A leucine lies exposed on a helix of the target, with a lysine one turn away and an isoleucine one turn in the other direction. The target is the beta-lactamase hydrolase-like protein phosphatase-like domain-containing protein from Cyanophyceae, and its partner is an 80-residue helical minibinder. All structures and changes in binding described here are computed, and none has been checked by experiment.

Target sequence: MSNSKKVSENLSTGGQVTPEELQQLAQEGFKSVLNLRSPDEAGFLNDEQQQAEEAGLEYANIPLKPSQANQELTELAIEKIENLPKPILIHCAAGARAGGIALIATAVNEGLTYEQITQRASELGINLEQPHLKQFLLDKYITDQAEKA

Starting binder: GPEEVERELQEYIRVYLLFKRVIAEVDAGEFRGPDAVLSEEEREEFYKLIPPETTDWRKAKNEFKSEFLDVIKRYERANQ

Folding the sequences together gives this model.
Amino acid sequence: MSNSKKVSENLSTGGQVTPEELQQLAQEGFKSVLNLRSPDEAGFLNDEQQQAEEAGLEYANIPLKPSQANQELTELAIEKIENLPKPILIHCAAGARAGGIALIATAVNEGLTYEQITQRASELGINLEQPHLKQFLLDKYITDQAEKA
Amino acid sequence: GPEEVERELQEYIRVYLLFKRVIAEVDAGEFRGPDAVLSEEEREEFYKLIPPETTDWRKAKNEFKSEFLDVIKRYERANQ
Repeated sequence: MSNSKKVSENLSTGGQVTPEELQQLAQEGFKSVLNLRSPDEAGFLNDEQQQAEEAGLEYANIPLKPSQANQELTELAIEKIENLPKPILIHCAAGARAGGIALIATAVNEGLTYEQITQRASELGINLEQPHLKQFLLDKYITDQAEKA
Repeated sequence: GPEEVERELQEYIRVYLLFKRVIAEVDAGEFRGPDAVLSEEEREEFYKLIPPETTDWRKAKNEFKSEFLDVIKRYERANQ
């Protein structure tokens, strides 16, 4: 998958996949796909689950809107990432939401500080302005400051 | 100076928490606006950083979050 980005050993991210690309993922040894697109989002593919399962991939959908952070759905996405078989591809429309969510999952799993998260994002070319990551960073900063007081 | 940056950081923290109450980010789509949610004192603080004539509240919140990140960066540099 030339369009994918590896965020950690078992987590890769990308934009919308085609049925042909789902077959390629399975051939490359991927075990699951997490789709972050909302069903009411333009371009959402209603038959993607069937296409993924036909390729031999486990599938989940956690509907994160591209312009609107949602802490509860972000937490569900992280839980899904933990429980789906690896390697996993996390995708959205263009890959920005997926990159942010994968970084959040990595940060939670590794116990990263605000500074470590921002450094990792820079190294991976992940934009801190995407809404889900921005909200997570701000919430984490406030929590970290309160624990230092 | 460092005292001024600390006050600015604390103001952004307070307004961010107020903004979260003003705009629910759940799929229920509930939006009640600052006048319905915040006390008079909370509105005075909120409107110090958020224009009272705001009409696109999701855009305003997103822009505020970016400003808050910039304030954090300045604070961290001042205290490193």

That leucine is Leu138, flanked by Lys134 and Ile142. The binder meets this surface with its first and third helices. Each variant is made from, and compared with, the working design, initially the starting binder.

The first variant swaps isoleucine 13 to glutamine, valine 26 to leucine and serine 66 to glycine. It ranks far worse, and no reliable complex emerges. Binder Ile13 had rested on target Ile142, and binder Ser66 had hydrogen-bonded to target Glu129 and Lys134. Either loss could matter, whereas position 26 had no lasting contact.

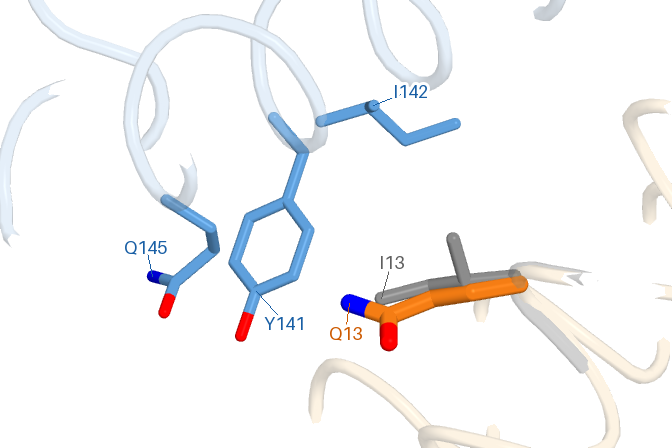
Isoleucine 13 to glutamine, overlaid on the earlier pose, with the old side chain gray, the new one orange and target Tyr141, Ile142 and Gln145 blue. These views use one predicted model apiece and draw its polar contacts as dashes; only those that persist from model to model count as bonds in the text.

Swapping arginine 58 to tyrosine and lysine 65 to arginine is predicted to weaken binding greatly. Position 58 still only grazes target Gln68. Binder Arg65 keeps the lysine's contacts and adds packing on target Gln135, while binder Ile13 parts from target Ile142. These small shifts do not readily explain so large a drop.

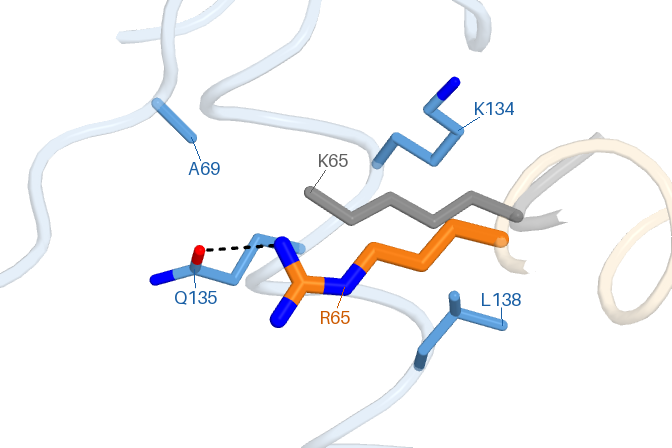
Lysine 65 to arginine, beside target Lys134, Gln135 and Leu138.

Another variant combines arginine 58 to asparagine, lysine 65 to arginine and isoleucine 72 to leucine. It scores far below the working design and cannot be placed with confidence. Leucine may fit target Tyr114 and Tyr141 less well than isoleucine, although the recurring Arg65 is also suspect.

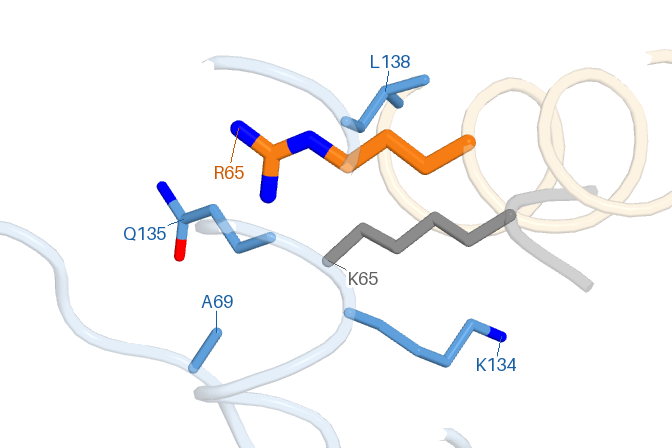
Lysine 65 to arginine, with target Ala69, Lys134, Gln135 and Leu138.

With tyrosine 16 to phenylalanine, serine 66 to alanine and phenylalanine 68 to proline, the binder ranks far worse, its position uncertain. The swaps remove hydroxyls from residues that bonded to target Asp139, Glu129 and Lys134. Proline also replaces a ring that covered target Leu138 and Ile142, and probably distorts the third helix.

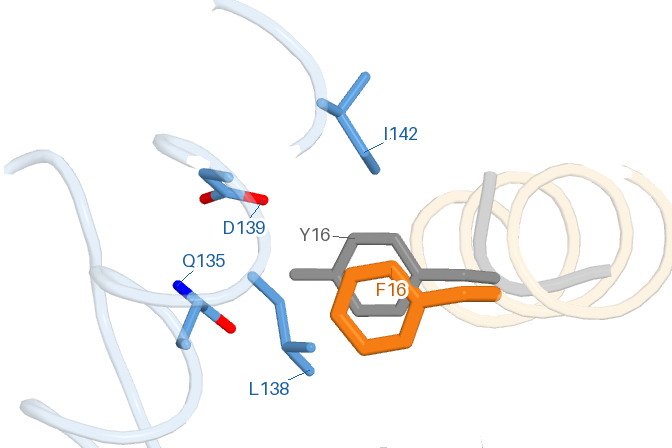
Tyrosine 16 to phenylalanine, overlaid on the earlier pose near target Leu138, Asp139 and Ile142.

Next come glutamate 25 to histidine and leucine 69 to alanine. This variant is predicted to bind much worse and has no dependable pose. Binder Glu25 only brushed the target, while Leu69 lay against the target's Lys134 and Leu138, so lost hydrophobic bulk is the likelier cause.

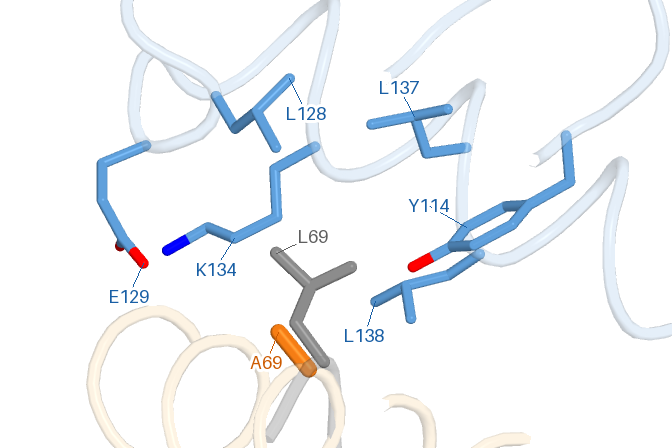
Leucine 69 to alanine, overlaid on the earlier pose near target Tyr114, Lys134 and Leu138.

Swapping arginine 58 to phenylalanine, lysine 65 to methionine and tyrosine 75 to aspartate is predicted to strengthen binding greatly, and this becomes the working design. Binder Phe58 now packs against target Gln68. Binder Met65 trades a hydrogen bond to target Gln135 for packing, while still covering target Lys134 and Leu138. An uncharged, flexible chain plausibly suits this spot better than one lysine beside another.

Binder Asp75 remains marginal. Elsewhere, binder Tyr16 and Lys61 gain hydrogen bonds to target Gln135, binder Asn62 meets target Pro131, and binder Glu76 loses its bond to target Tyr141. No single swap can be credited.

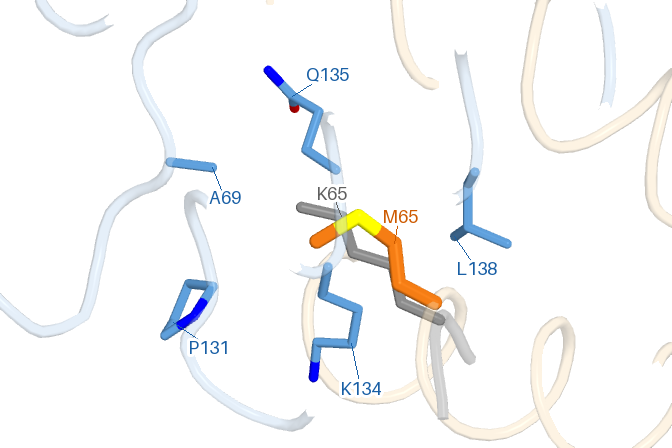
Lysine 65 to methionine, among target Pro131, Lys134, Gln135 and Leu138.

A variant carrying lysine 20 to phenylalanine, serine 66 to arginine and phenylalanine 68 to methionine ranks far worse than this new working design and yields no trustworthy complex. It gives up the salt bridge from binder Lys20 to target Asp139, and may bring a positive charge close to target Lys134.

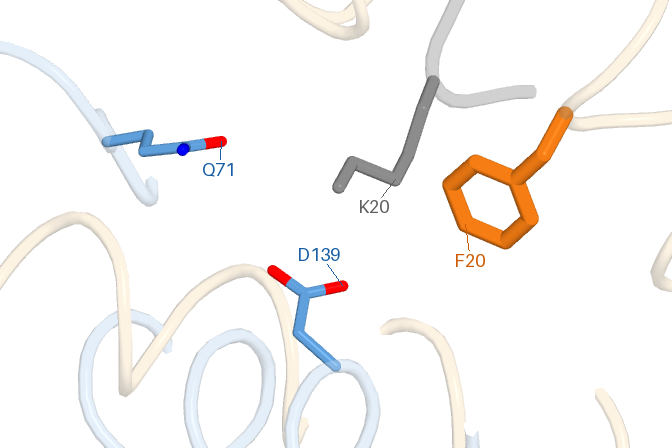
Lysine 20 to phenylalanine, overlaid on the earlier pose near target Gln71 and Asp139.

Pairing leucine 69 to serine with isoleucine 72 to glutamine scores far below the working design, leaving the binder's placement unresolved. The original side chains together covered target Tyr114, Lys134, Leu137, Leu138 and Tyr141. Polar replacements are probably poor partners for this largely nonpolar surface.

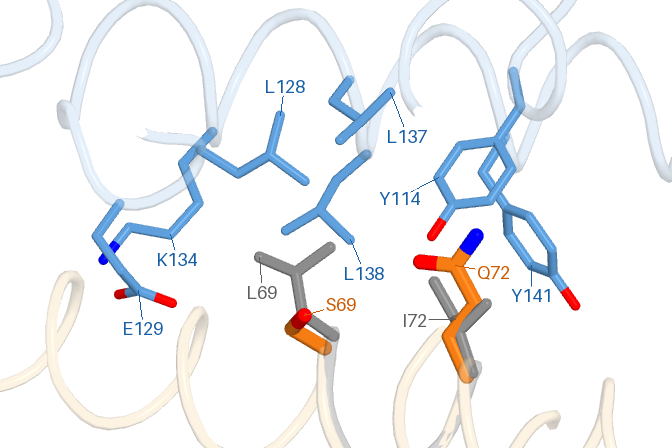
Leucine 69 to serine and isoleucine 72 to glutamine, overlaid on the earlier pose near target Tyr114, Leu138 and Tyr141.

The next swaps are glutamate 44 to arginine, phenylalanine 58 to arginine and methionine 65 to lysine. The variant is predicted to bind much worse. Positions 58 and 65 resume their starting contacts, and the gains at binder Tyr16, Lys61 and Asn62 vanish. Since position 44 lies off the interface and Asp75 is retained, the earlier improvement probably came from position 58, 65 or both.

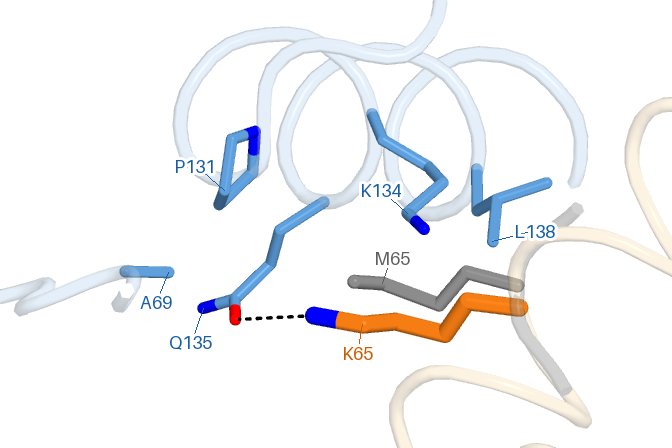
Methionine 65 to lysine, among target Pro131, Lys134, Gln135 and Leu138.

With phenylalanine 58 to aspartate, leucine 69 to alanine and glutamate 76 to asparagine, the binder ranks worse. Its Asp58 both packs against and hydrogen-bonds to target Gln68, and its Asn76 removes a negative charge near target Glu115. However, binder Ala69 scarcely reaches target Leu138, and the backbone of binder Asn62 loses its bond to target Lys134. These central losses seem to outweigh any gains at the edges.

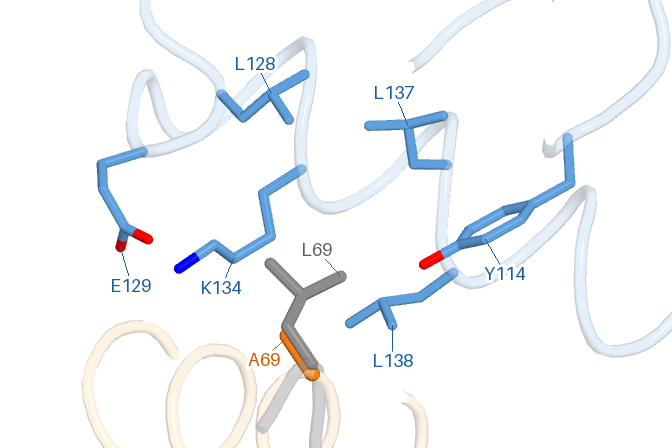
Leucine 69 to alanine, facing target Lys134, Leu137 and Leu138.

Swapping aspartate 27 to glycine and leucine 69 to proline is predicted to weaken binding sharply. Neither new residue holds a target contact. Binder Met65 leaves target Leu138, binder Phe68 leaves target Ile142, and binder Tyr16 loses its bond to the target backbone. Such spreading losses suggest that proline, which lacks an amide hydrogen, disturbs the helix.

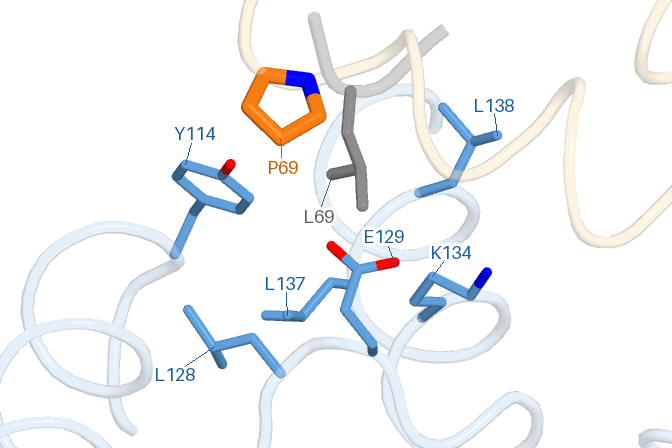
Leucine 69 to proline, facing target Lys134, Leu137 and Leu138.

Methionine 65 to leucine, phenylalanine 68 to histidine and leucine 69 to asparagine together score far below the working design, with no credible pose. All three original residues touched target Leu138, and making two of them polar likely spoils its hydrophobic cover.

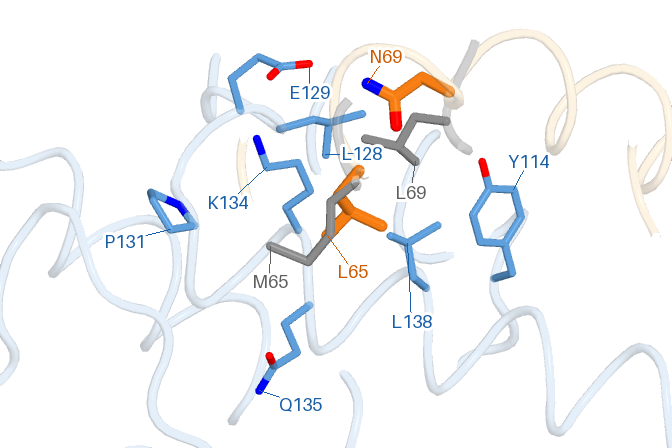
Methionine 65 to leucine and leucine 69 to asparagine, overlaid on the earlier pose near target Lys134, Gln135 and Leu138.

Another variant swaps leucine 17 to lysine, lysine 61 to asparagine and glutamate 76 to lysine. It ranks far worse and cannot be positioned reliably. The old contacts explain little: binder Lys61 bonded to target Gln135, but binder Leu17 only skimmed target Ile142, and reversing the charge near target Glu115 looks favorable on paper.

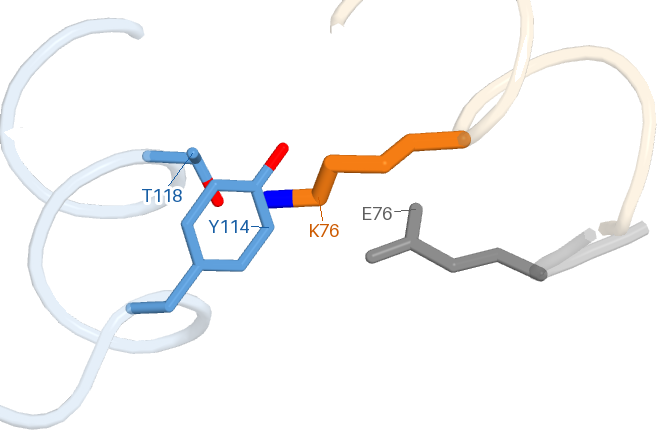
Glutamate 76 to lysine, overlaid on the earlier pose near target Tyr114 and Thr118.

With asparagine 62 to arginine, phenylalanine 68 to proline and isoleucine 72 to phenylalanine, the design is predicted to bind much worse, and its pose is uncertain. Binder Asn62 had fitted against target Ser67, Pro131 and Lys134. Larger residues at 62 and 72 may crowd the interface, though proline alone might account for the result.

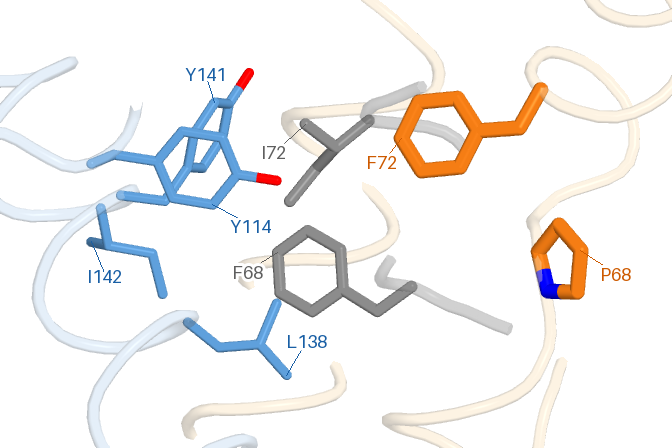
Isoleucine 72 to phenylalanine and phenylalanine 68 to proline, overlaid on the earlier pose near target Tyr114, Leu138, Tyr141 and Ile142.

Tyrosine 16 to aspartate, together with leucine 69 to valine, scores far below the working design and gives no convincing complex. Binder Tyr16 had lain across target Leu138 and Ile142 while bonding to target Asp139 and the Gln135 backbone. Aspartate lacks that reach and may repel Asp139, while valine shortens a central hydrophobic side chain.

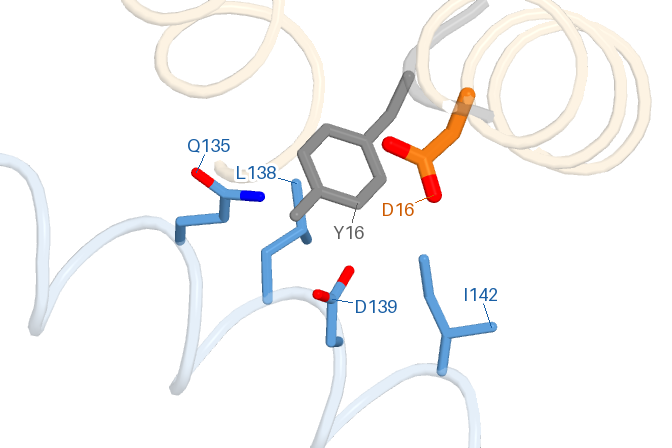
Tyrosine 16 to aspartate, with target Gln135, Leu138, Asp139 and Ile142.

Swapping phenylalanine 58 to histidine and lysine 61 to phenylalanine is predicted to strengthen binding, and both swaps are kept. Binder His58 maintains the packing against target Gln68. Binder Phe61 gives up the hydrogen bond to target Gln135, only brushing that residue and target Ala69, while binder Met65 gains contact with target Pro131. The lysine's bond therefore appears dispensable, though the contacts do not show which swap helps.

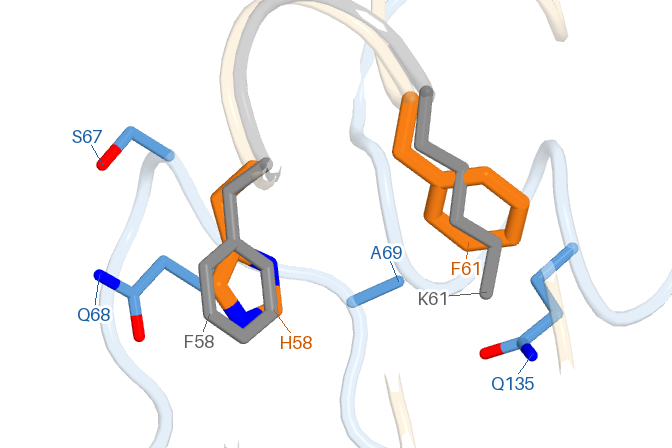
Phenylalanine 58 to histidine and lysine 61 to phenylalanine, beside target Ser67, Gln68, Ala69 and Gln135.

This last variant is the best overall. It differs from the start by His58, Phe61, Met65 and Asp75, ranks far better than it, and has a confidently modelled interface.

Final binder: GPEEVERELQEYIRVYLLFKRVIAEVDAGEFRGPDAVLSEEEREEFYKLIPPETTDWHKAFNEFMSEFLDVIKRDERANQ

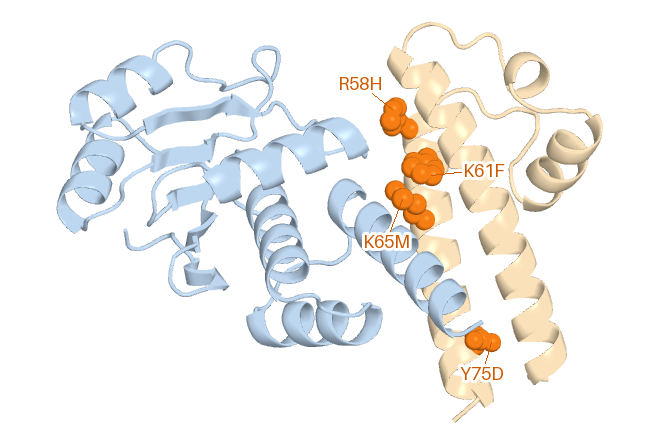
The final complex, with the target pale blue, the binder pale orange and side chains that differ from the start as orange spheres.

The predictions favor a binder that surrounds target Leu138 with large, uncharged side chains: tyrosine at 16, methionine at 65, phenylalanine at 68 and leucine at 69. Binder Leu9, Ile13 and Ile72 extend this cover over target Tyr114, Tyr141 and Ile142. Polar contacts border it, with binder Tyr16 and Lys20 engaging target Asp139, and the compact Asn62 and Ser66 engaging target Lys134. At binder position 58, both improved designs set a ring against target Gln68.

The predictions disfavor proline in the third helix, small or polar residues at binder position 69, positive charge at 65, and loss of the partners for target Asp139 and Lys134. Because every variant carries several swaps, each of these preferences remains an inference.